Mutating a minibinder against a PH domain-containing protein

The target was a PH domain-containing protein from Rhabditina.

Target sequence: MLGNANSLCRLGSDSTFERRFAGSLQLQQDFRWRPAYGVLKANLLFLYNRAEEEQNQGAPFLLLIIEDCFIELCDENKIGKDFTFEIKFKTTGRSFVFAAEDFKSLGRWVSLLTISPMDYIQLSKQSFSEQIEQGQIRTLETKQ

Starting binder: ERERERERERLFLRLYDFLSNNFGDEIARFFAPRFSEIIASNGSFEDDGVKIEYDFSPESIASALLFLFLASRRR

Computed backbone of the complex, before any changes:
């Protein structure tokens, strides 16, 4: 598999990895609204069952990598829930519907999620350059 | 069966090109051994009760690889 889930959980609770935003959300599952606590770091949206699990280095139940997504407000009348937005992956078509706590929180979630892919490339370029220079990444061409 | 193999091969090449164009050949070659595993996950995998969802595109897969690398170096 891709890697150890414990490594991913460490980023979610790592205080040195800056949170862009965090707050209560409800996730639509099986025609119900599941309470959750969302934490956005870079383009990673971590979803915990409760805020205490993020604070106590617990595991999220869901991690969304916000890249190549449509992020759109839902029609609240059709969905029957206020302050709702959808994250839909462009290639797979998988979709996740959330309800924010209020209108202000909805605006923050949608705007921050929408811009999150832009920062990842620049941060990653700097990080990889530093790791190569520090010898923490060994490539075939630099391993002499 | 053959169509899935061709799709995986095309995605492999697109992922390599994306990483090479954005981060250089050295980074693309570093991650290339891991491509087969992440491509086999088809945009969703679960480990120890954590479900990880991502788009099945070079950009999203690159983000997953970069994230796993960042997590590993924080030891």
């Amino acid at each position: 598999m891709l890697g150890n889930a414990n490594s991913l959980c460490r980023l979610g609770s790592d205080s040195t990895f800056e949170r862009r935003f965090a707050g209560s959300l409800q996730l639509q599952q099986d025609f119900r609204w599941r309470p959750a606590y969302g934490v956005l770091k870079a383009n990673l949206l971590f979803l915990y069952n409760r805020a205490e699990e993020e604070q106590n280095q617990g595991a999220p139940f869901l991690l969304l990598i916000i890249e190549d997504c449509f992020i759109e407000l839902c029609d609240e009348n059709k969905i029957g829930k206020d302050f709702t937005f959808e994250i839909k992956f462009k290639t797979t078509g998988r979709s996740f519907v959330f309800a924010a706590e209020d209108f202000k929180s909805l605006g923050r979630w949608v705007s921050l999620l929408t811009i999150s892919p832009m920062d990842y490339i620049q941060l990653s370029k700097q990080s990889f350059s530093e790791q190569i220079e520090q010898g923490q990444i060994r490539t075939l061409e630099t391993k002499q | 069966e053959r169509e899935r193999e061709r799709e995986r091969e095309r995605l492999f090449l697109r992922l390599y090109d994306f990483l090479s164009n954005n981060f250089g050949d050295e980074i693309a070659r570093f991650f290339a051994p891991r491509f087969s595993e992440i491509i086999a996950s088809n945009g969703s995998f679960e480990d120890d009760g954590v479900k990880i969802e991502y788009d099945f595109s070079p950009e999203s897969i690159a983000s997953a690889l970069l994230f796993l690398f960042l997590a590993s170096r924080r030891r």

All structures and binding effects described here were computed, and none was measured.

The first mutant, D47A/E59R, was predicted to bind better than the starting design and became the reference. Binder E59, on helix 3, had lain beside the target's acidic E67 and D68, whereas arginine formed a salt bridge with E67, plausibly turning repulsion into attraction. On strand 1, alanine gave up a hydrogen bond to the backbone of target A5. The two contributions could not be separated.

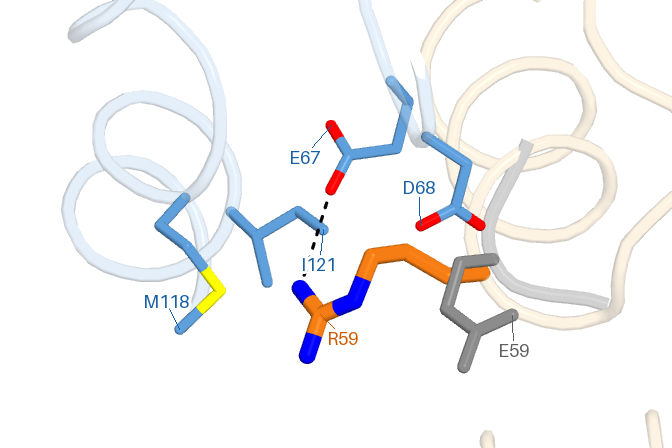
E59→R near target E67 and D68, with the old side chain gray, the new one orange and target residues blue. Here and below, any dashes link polar atoms that lie close in one sampled model; the description keeps to bonds found in a majority of the models.

F30E/S57N/R59Y/R74T gave a large predicted loss and was discarded. In the reference, binder F30 rested against target I137, S57 hydrogen-bonded to target D68, and R59 and R74 formed salt bridges with target E67 and D14, respectively. The mutant could not be placed reliably on the target, so the cause was uncertain, although trading two arginines for neutral residues and adding a glutamate seemed ill suited to these acidic patches.

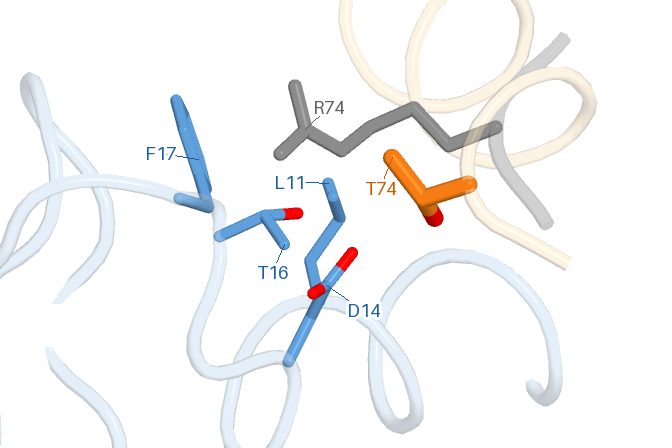
R74→T with target L11, D14, T16 and F17.

R59I/R74L was predicted to bind more weakly and was not kept. These helix 3 residues still touched target E67 and L11, respectively, but both salt bridges disappeared, as did the hydrogen bond from binder R74 to target T16. Nonpolar contact apparently could not replace charge pairing at one or both sites.

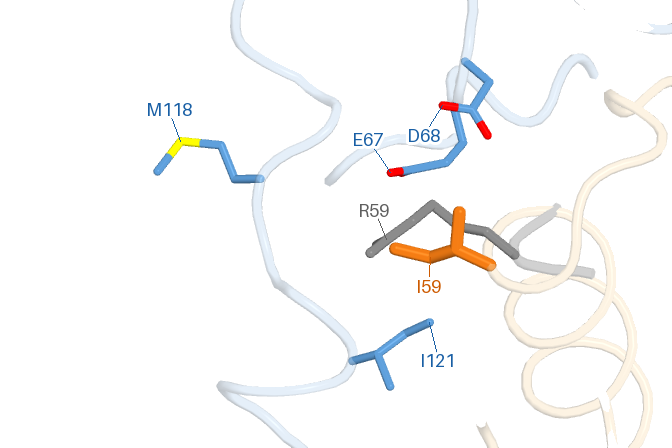
R59→I with target E67, D68, M118 and I121.

With L68→M alone, predicted binding was improved, and the mutant became the reference. Leucine on helix 3 had contacted target M1 and L8, while methionine reached L2, N4, A5 and L8. Its longer, flexible side chain probably fitted the target's N-terminal segment more closely.

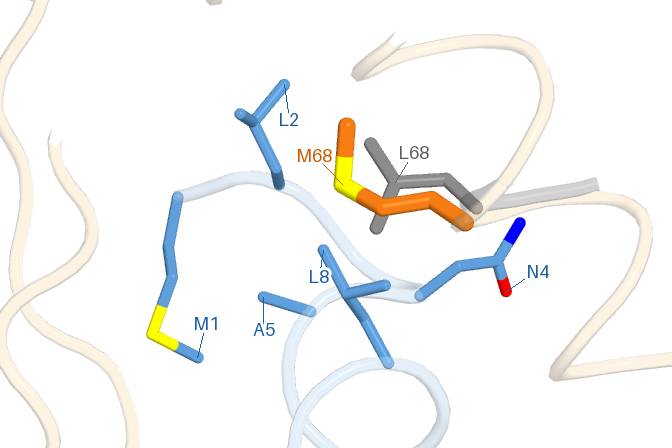
L68→M with target M1, L2, N4, A5 and L8.

F31I/R73H was predicted to bind worse and was dropped. On helix 2, isoleucine still met target F128, though without an aromatic ring. On helix 3, histidine only grazed target Q131 and Q136, to which arginine had hydrogen-bonded. Either change could have been responsible.

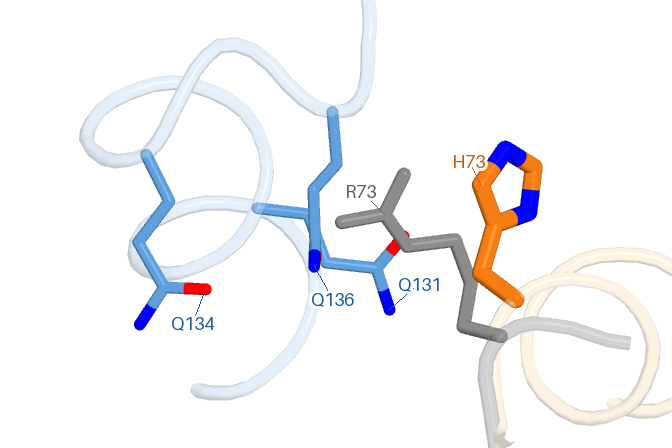
R73→H with target Q131, Q134 and Q136.

For D55K/S57W, predicted binding was greatly reduced, and the reference stood. Both positions lay in the loop before helix 3. Binder D55 had hydrogen-bonded to the backbone of target K90, T91 and T92 and to the T91 side chain, while S57 bonded to target D68. No dependable complex emerged. Lysine might have eased the repulsion between binder D55 and target D68, but it cannot accept hydrogen bonds as aspartate does, and tryptophan may have been too bulky.

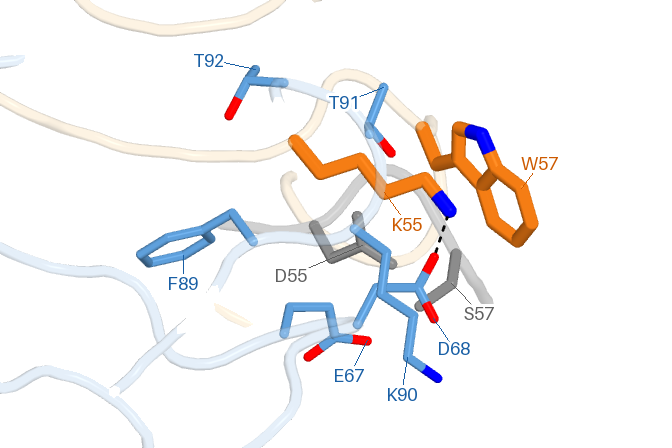
D55→K/S57→W with target D68, F89, K90, T91 and T92.

N22T/S57D brought a predicted loss and was set aside. Position 22, on helix 1, made only faint contact with target K125 before and after. At position 57, aspartate replaced the hydrogen bond to target D68 with a close approach of two negative charges, the likelier explanation.

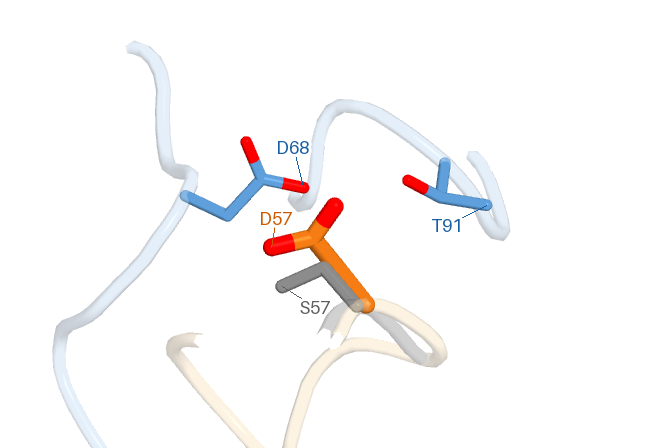
S57→D with target D68 and T91.

E53L/F67H/L70E was predicted to bind more tightly and became the reference. On strand 2, leucine lost the salt bridge to target R94 but kept the backbone pairing with target L63 and I65, and lay against L62, L64, F89 and F96. On helix 3, histidine gave up phenylalanine's contacts with target F17 and A42 but hydrogen-bonded to N43 and Y120. Binder E70 met target F128 and hydrogen-bonded to Q131, where leucine had scarcely reached the target. This mutant alone could not show which change mattered.

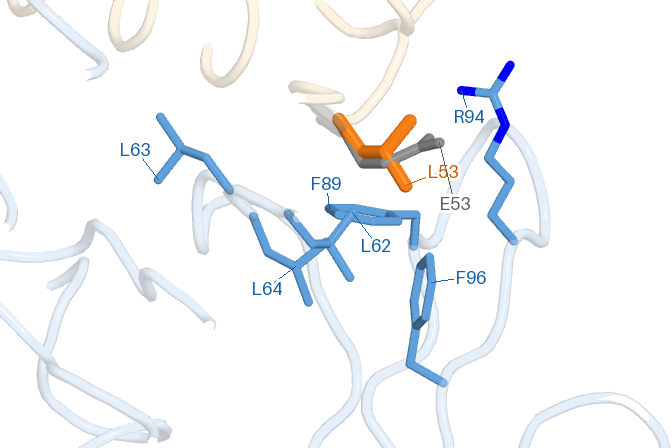
E53→L with target L62, L63, L64, F89, R94 and F96.

K51→P left predicted binding essentially unchanged and was not adopted. Proline has no backbone NH, and this strand 2 position accordingly lost its hydrogen bond to target F61, while keeping the bond to L63 and the contact with L62. That end of the strand pairing seemed tolerant.

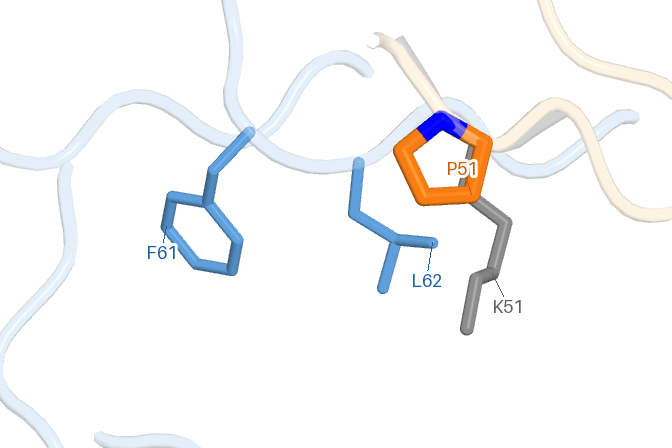
K51→P with target F61 and L62.

S57→F was predicted to bind far worse and was discarded. Phenylalanine could not make serine's hydrogen bond to target D68, and the complex could no longer be modelled with confidence. This mutation isolated position 57. Together with the losses in mutants carrying asparagine, tryptophan or aspartate there, it suggested that the loop needed a very small hydrogen-bond donor.

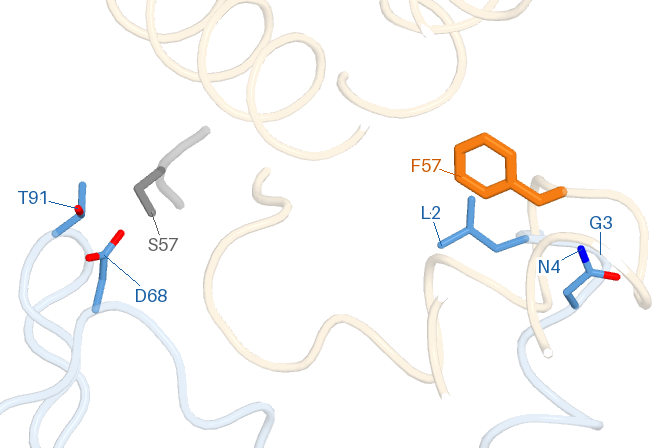
S57→F, laid onto the earlier design's pose, with target L2, G3, N4, D68 and T91.

F23Y/R73L gave a predicted gain and became the reference. On helix 1, tyrosine stayed against target S124 and K125 and added a hydrogen bond to S124, though it lost touch with I121 and F128. Leucine gave up arginine's hydrogen bonds to target Q131 and Q136, and binder E70 gained one to target Y120. The bonds from position 73 thus appeared dispensable, hinting that F31→I may have contributed to the earlier loss.

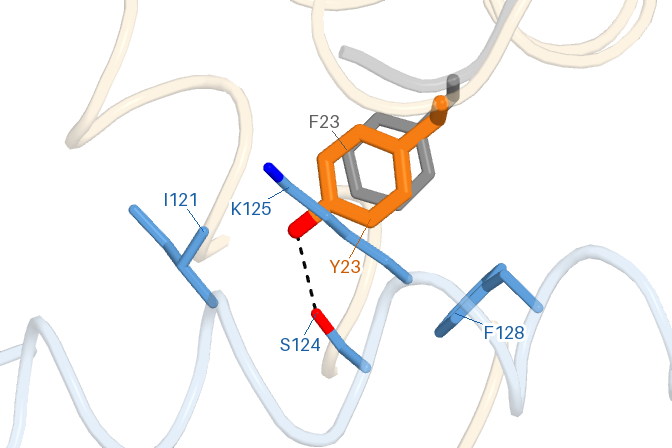
F23→Y with target I121, S124, K125 and F128.

With N42W/S72L, predicted binding was sharply reduced, so the reference was retained. Loop residue W42 gained a backbone hydrogen bond to target R94, which asparagine had only brushed, and L72 on helix 3 kept serine's contact with target N4 while adding L140. Binder E70 lost its bond to target Y120, but the contacts did not explain so large a loss.

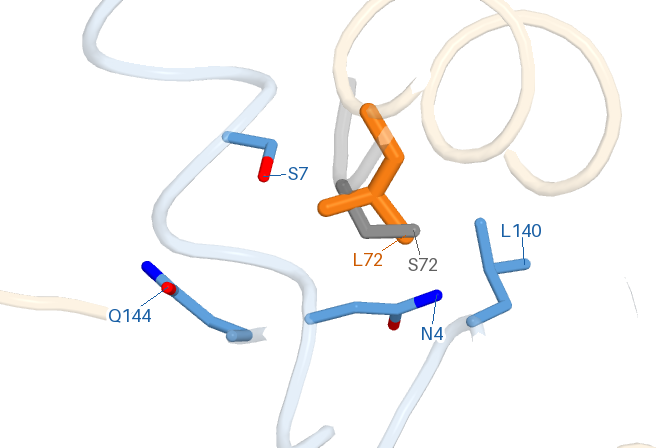
S72→L with target N4, S7, L140 and Q144.

L53W/S60R/H67S was also predicted to bind far worse and was dropped. Binder L53 had sat among target L62, L64, F89, R94 and F96, S60 had touched target E67, and H67 had hydrogen-bonded to target N43 while contacting L44 and Y120. The mutant's placement was too uncertain to interpret. Crowding by tryptophan or arginine and a gap left by serine were all possible causes.

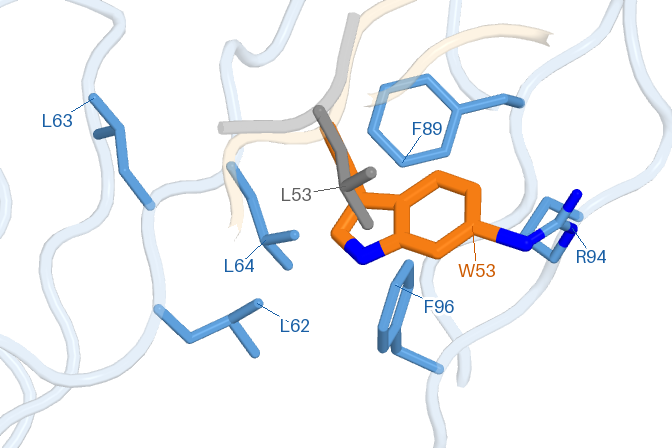
L53→W with target L62, L63, L64, F89, R94 and F96.

I52V/Y54F/F56L/R75Q was predicted to bind better and became the reference. On strand 2, valine kept isoleucine's contacts with target L63 and I65 but lost C9. In the following loop, position 54 still rested against target I65, and position 56 remained marginal. At the binder's C-terminus, glutamine removed a positive charge near target R10. Relief of that repulsion was a plausible but untested source of the gain.

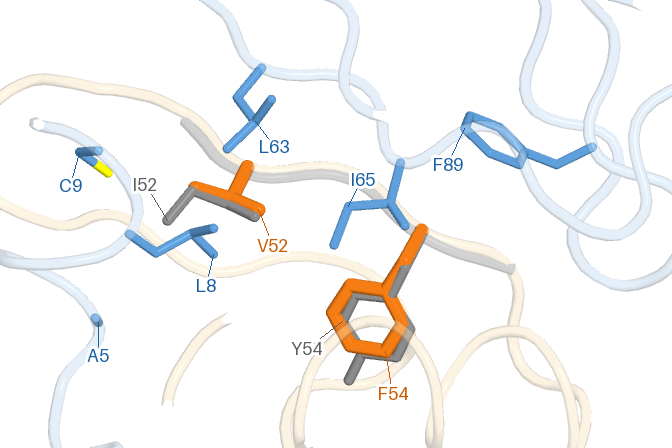
I52→V/Y54→F with target C9, L63, I65 and F89.

Predicted binding was about the same for L53M/L73M, which was not kept. Methionine at position 53 reproduced leucine's backbone pairing and its contacts with target L64, F89, R94 and F96. Position 73 went from grazing target Q131 and Q136 to making no persistent contact, consistent with a minor role.

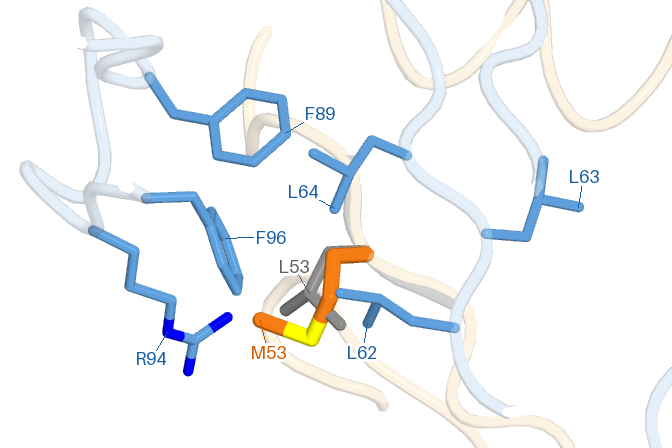
L53→M with target L62, L63, L64, F89, R94 and F96.

The reversion L53→E produced no clear predicted gain or loss, and leucine stayed. Glutamate restored the salt bridge with target R94 while keeping the strand pairing and the contacts with L64, F89 and F96. Charge pairing and nonpolar contact seemed interchangeable here, suggesting that the earlier gain from E53L/F67H/L70E owed more to its helix 3 mutations.

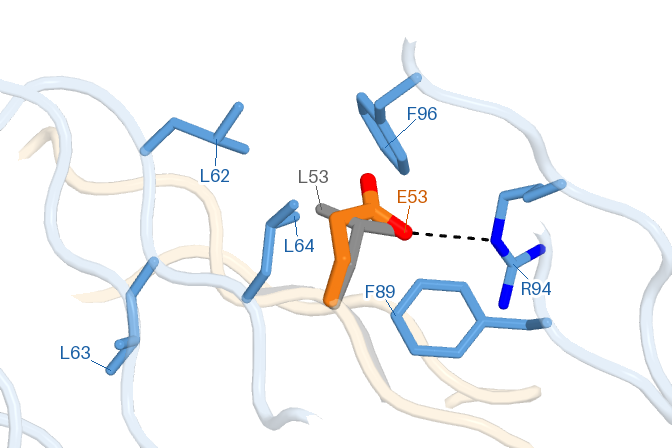
L53→E with target L62, L63, L64, F89, R94 and F96.

D48Y/S60N left predicted binding much as it was and was not adopted. In the loop between the strands, tyrosine exchanged a salt bridge with target R10 for broader contact with N6, C9, R10 and A59. On helix 3, asparagine added hydrogen bonds to the backbone of target I65 and E67. Binder N42 and G43 meanwhile lost their backbone bonds to target R94, so the changes may have cancelled out.

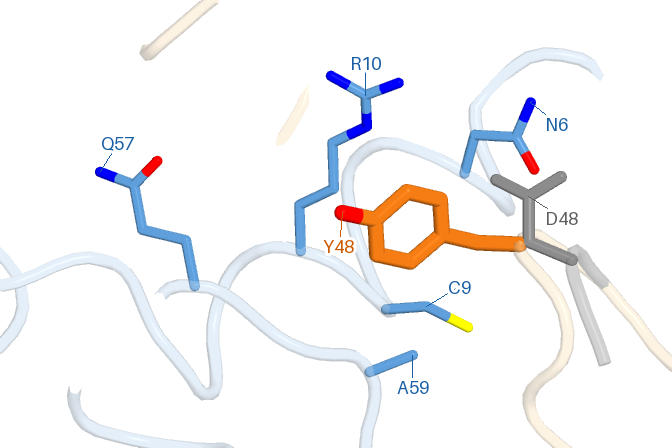
D48→Y with target N6, C9, R10, Q57 and A59.

The best design was therefore the reference established by I52V/Y54F/F56L/R75Q, which also carried F23Y/D47A/E53L/E59R/F67H/L68M/L70E/R73L. It was predicted to bind far better than the starting design, with a confidently modelled interface.

Final binder: ERERERERERLFLRLYDFLSNNYGDEIARFFAPRFSEIIASNGSFEADGVKVLFDLSPRSIASALLHMFEASLRQ

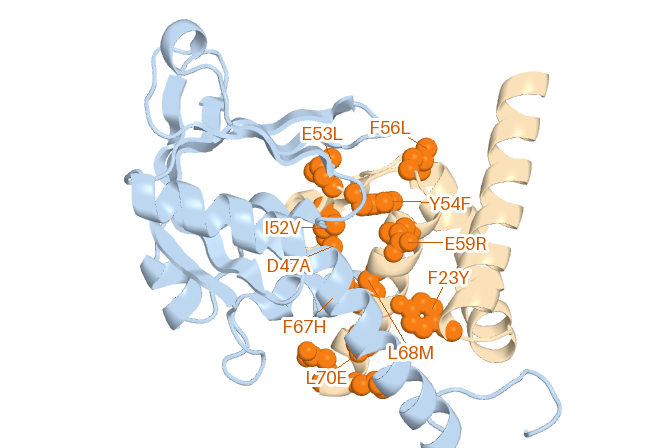
The whole final complex, with the target pale blue, the binder pale orange and side chains that differ from the start as orange spheres.

Against this target, the predictions favored a binder strand at positions 51 to 53 paired with the target backbone at F61, L63 and I65, with leucine, methionine or glutamate serving equally at 53. The clearest side-chain preferences were serine at binder 57, facing target D68, and methionine over leucine at binder 68, against the target's N-terminal segment.

Other preferences rested on combined mutations. They included arginines at binder 59 and 74 for target E67 and D14, aspartate at 55 for the target loop around T91, and hydrogen-bonding side chains at 23, 67 and 70 for target S124, N43 and Y120. The best design also kept nonpolar binder residues 27, 30, 31, 66 and 69 over the patch formed by target F128, I132 and I137.

The predictions argued against bulk or negative charge at binder 57, removing both arginines, and introducing tryptophan at 42 together with leucine at 72. Like charges near target E67, D68 or R10 generally seemed best avoided, with the well-bonded binder D55 an exception, and extra contacts alone did not ensure better predicted binding.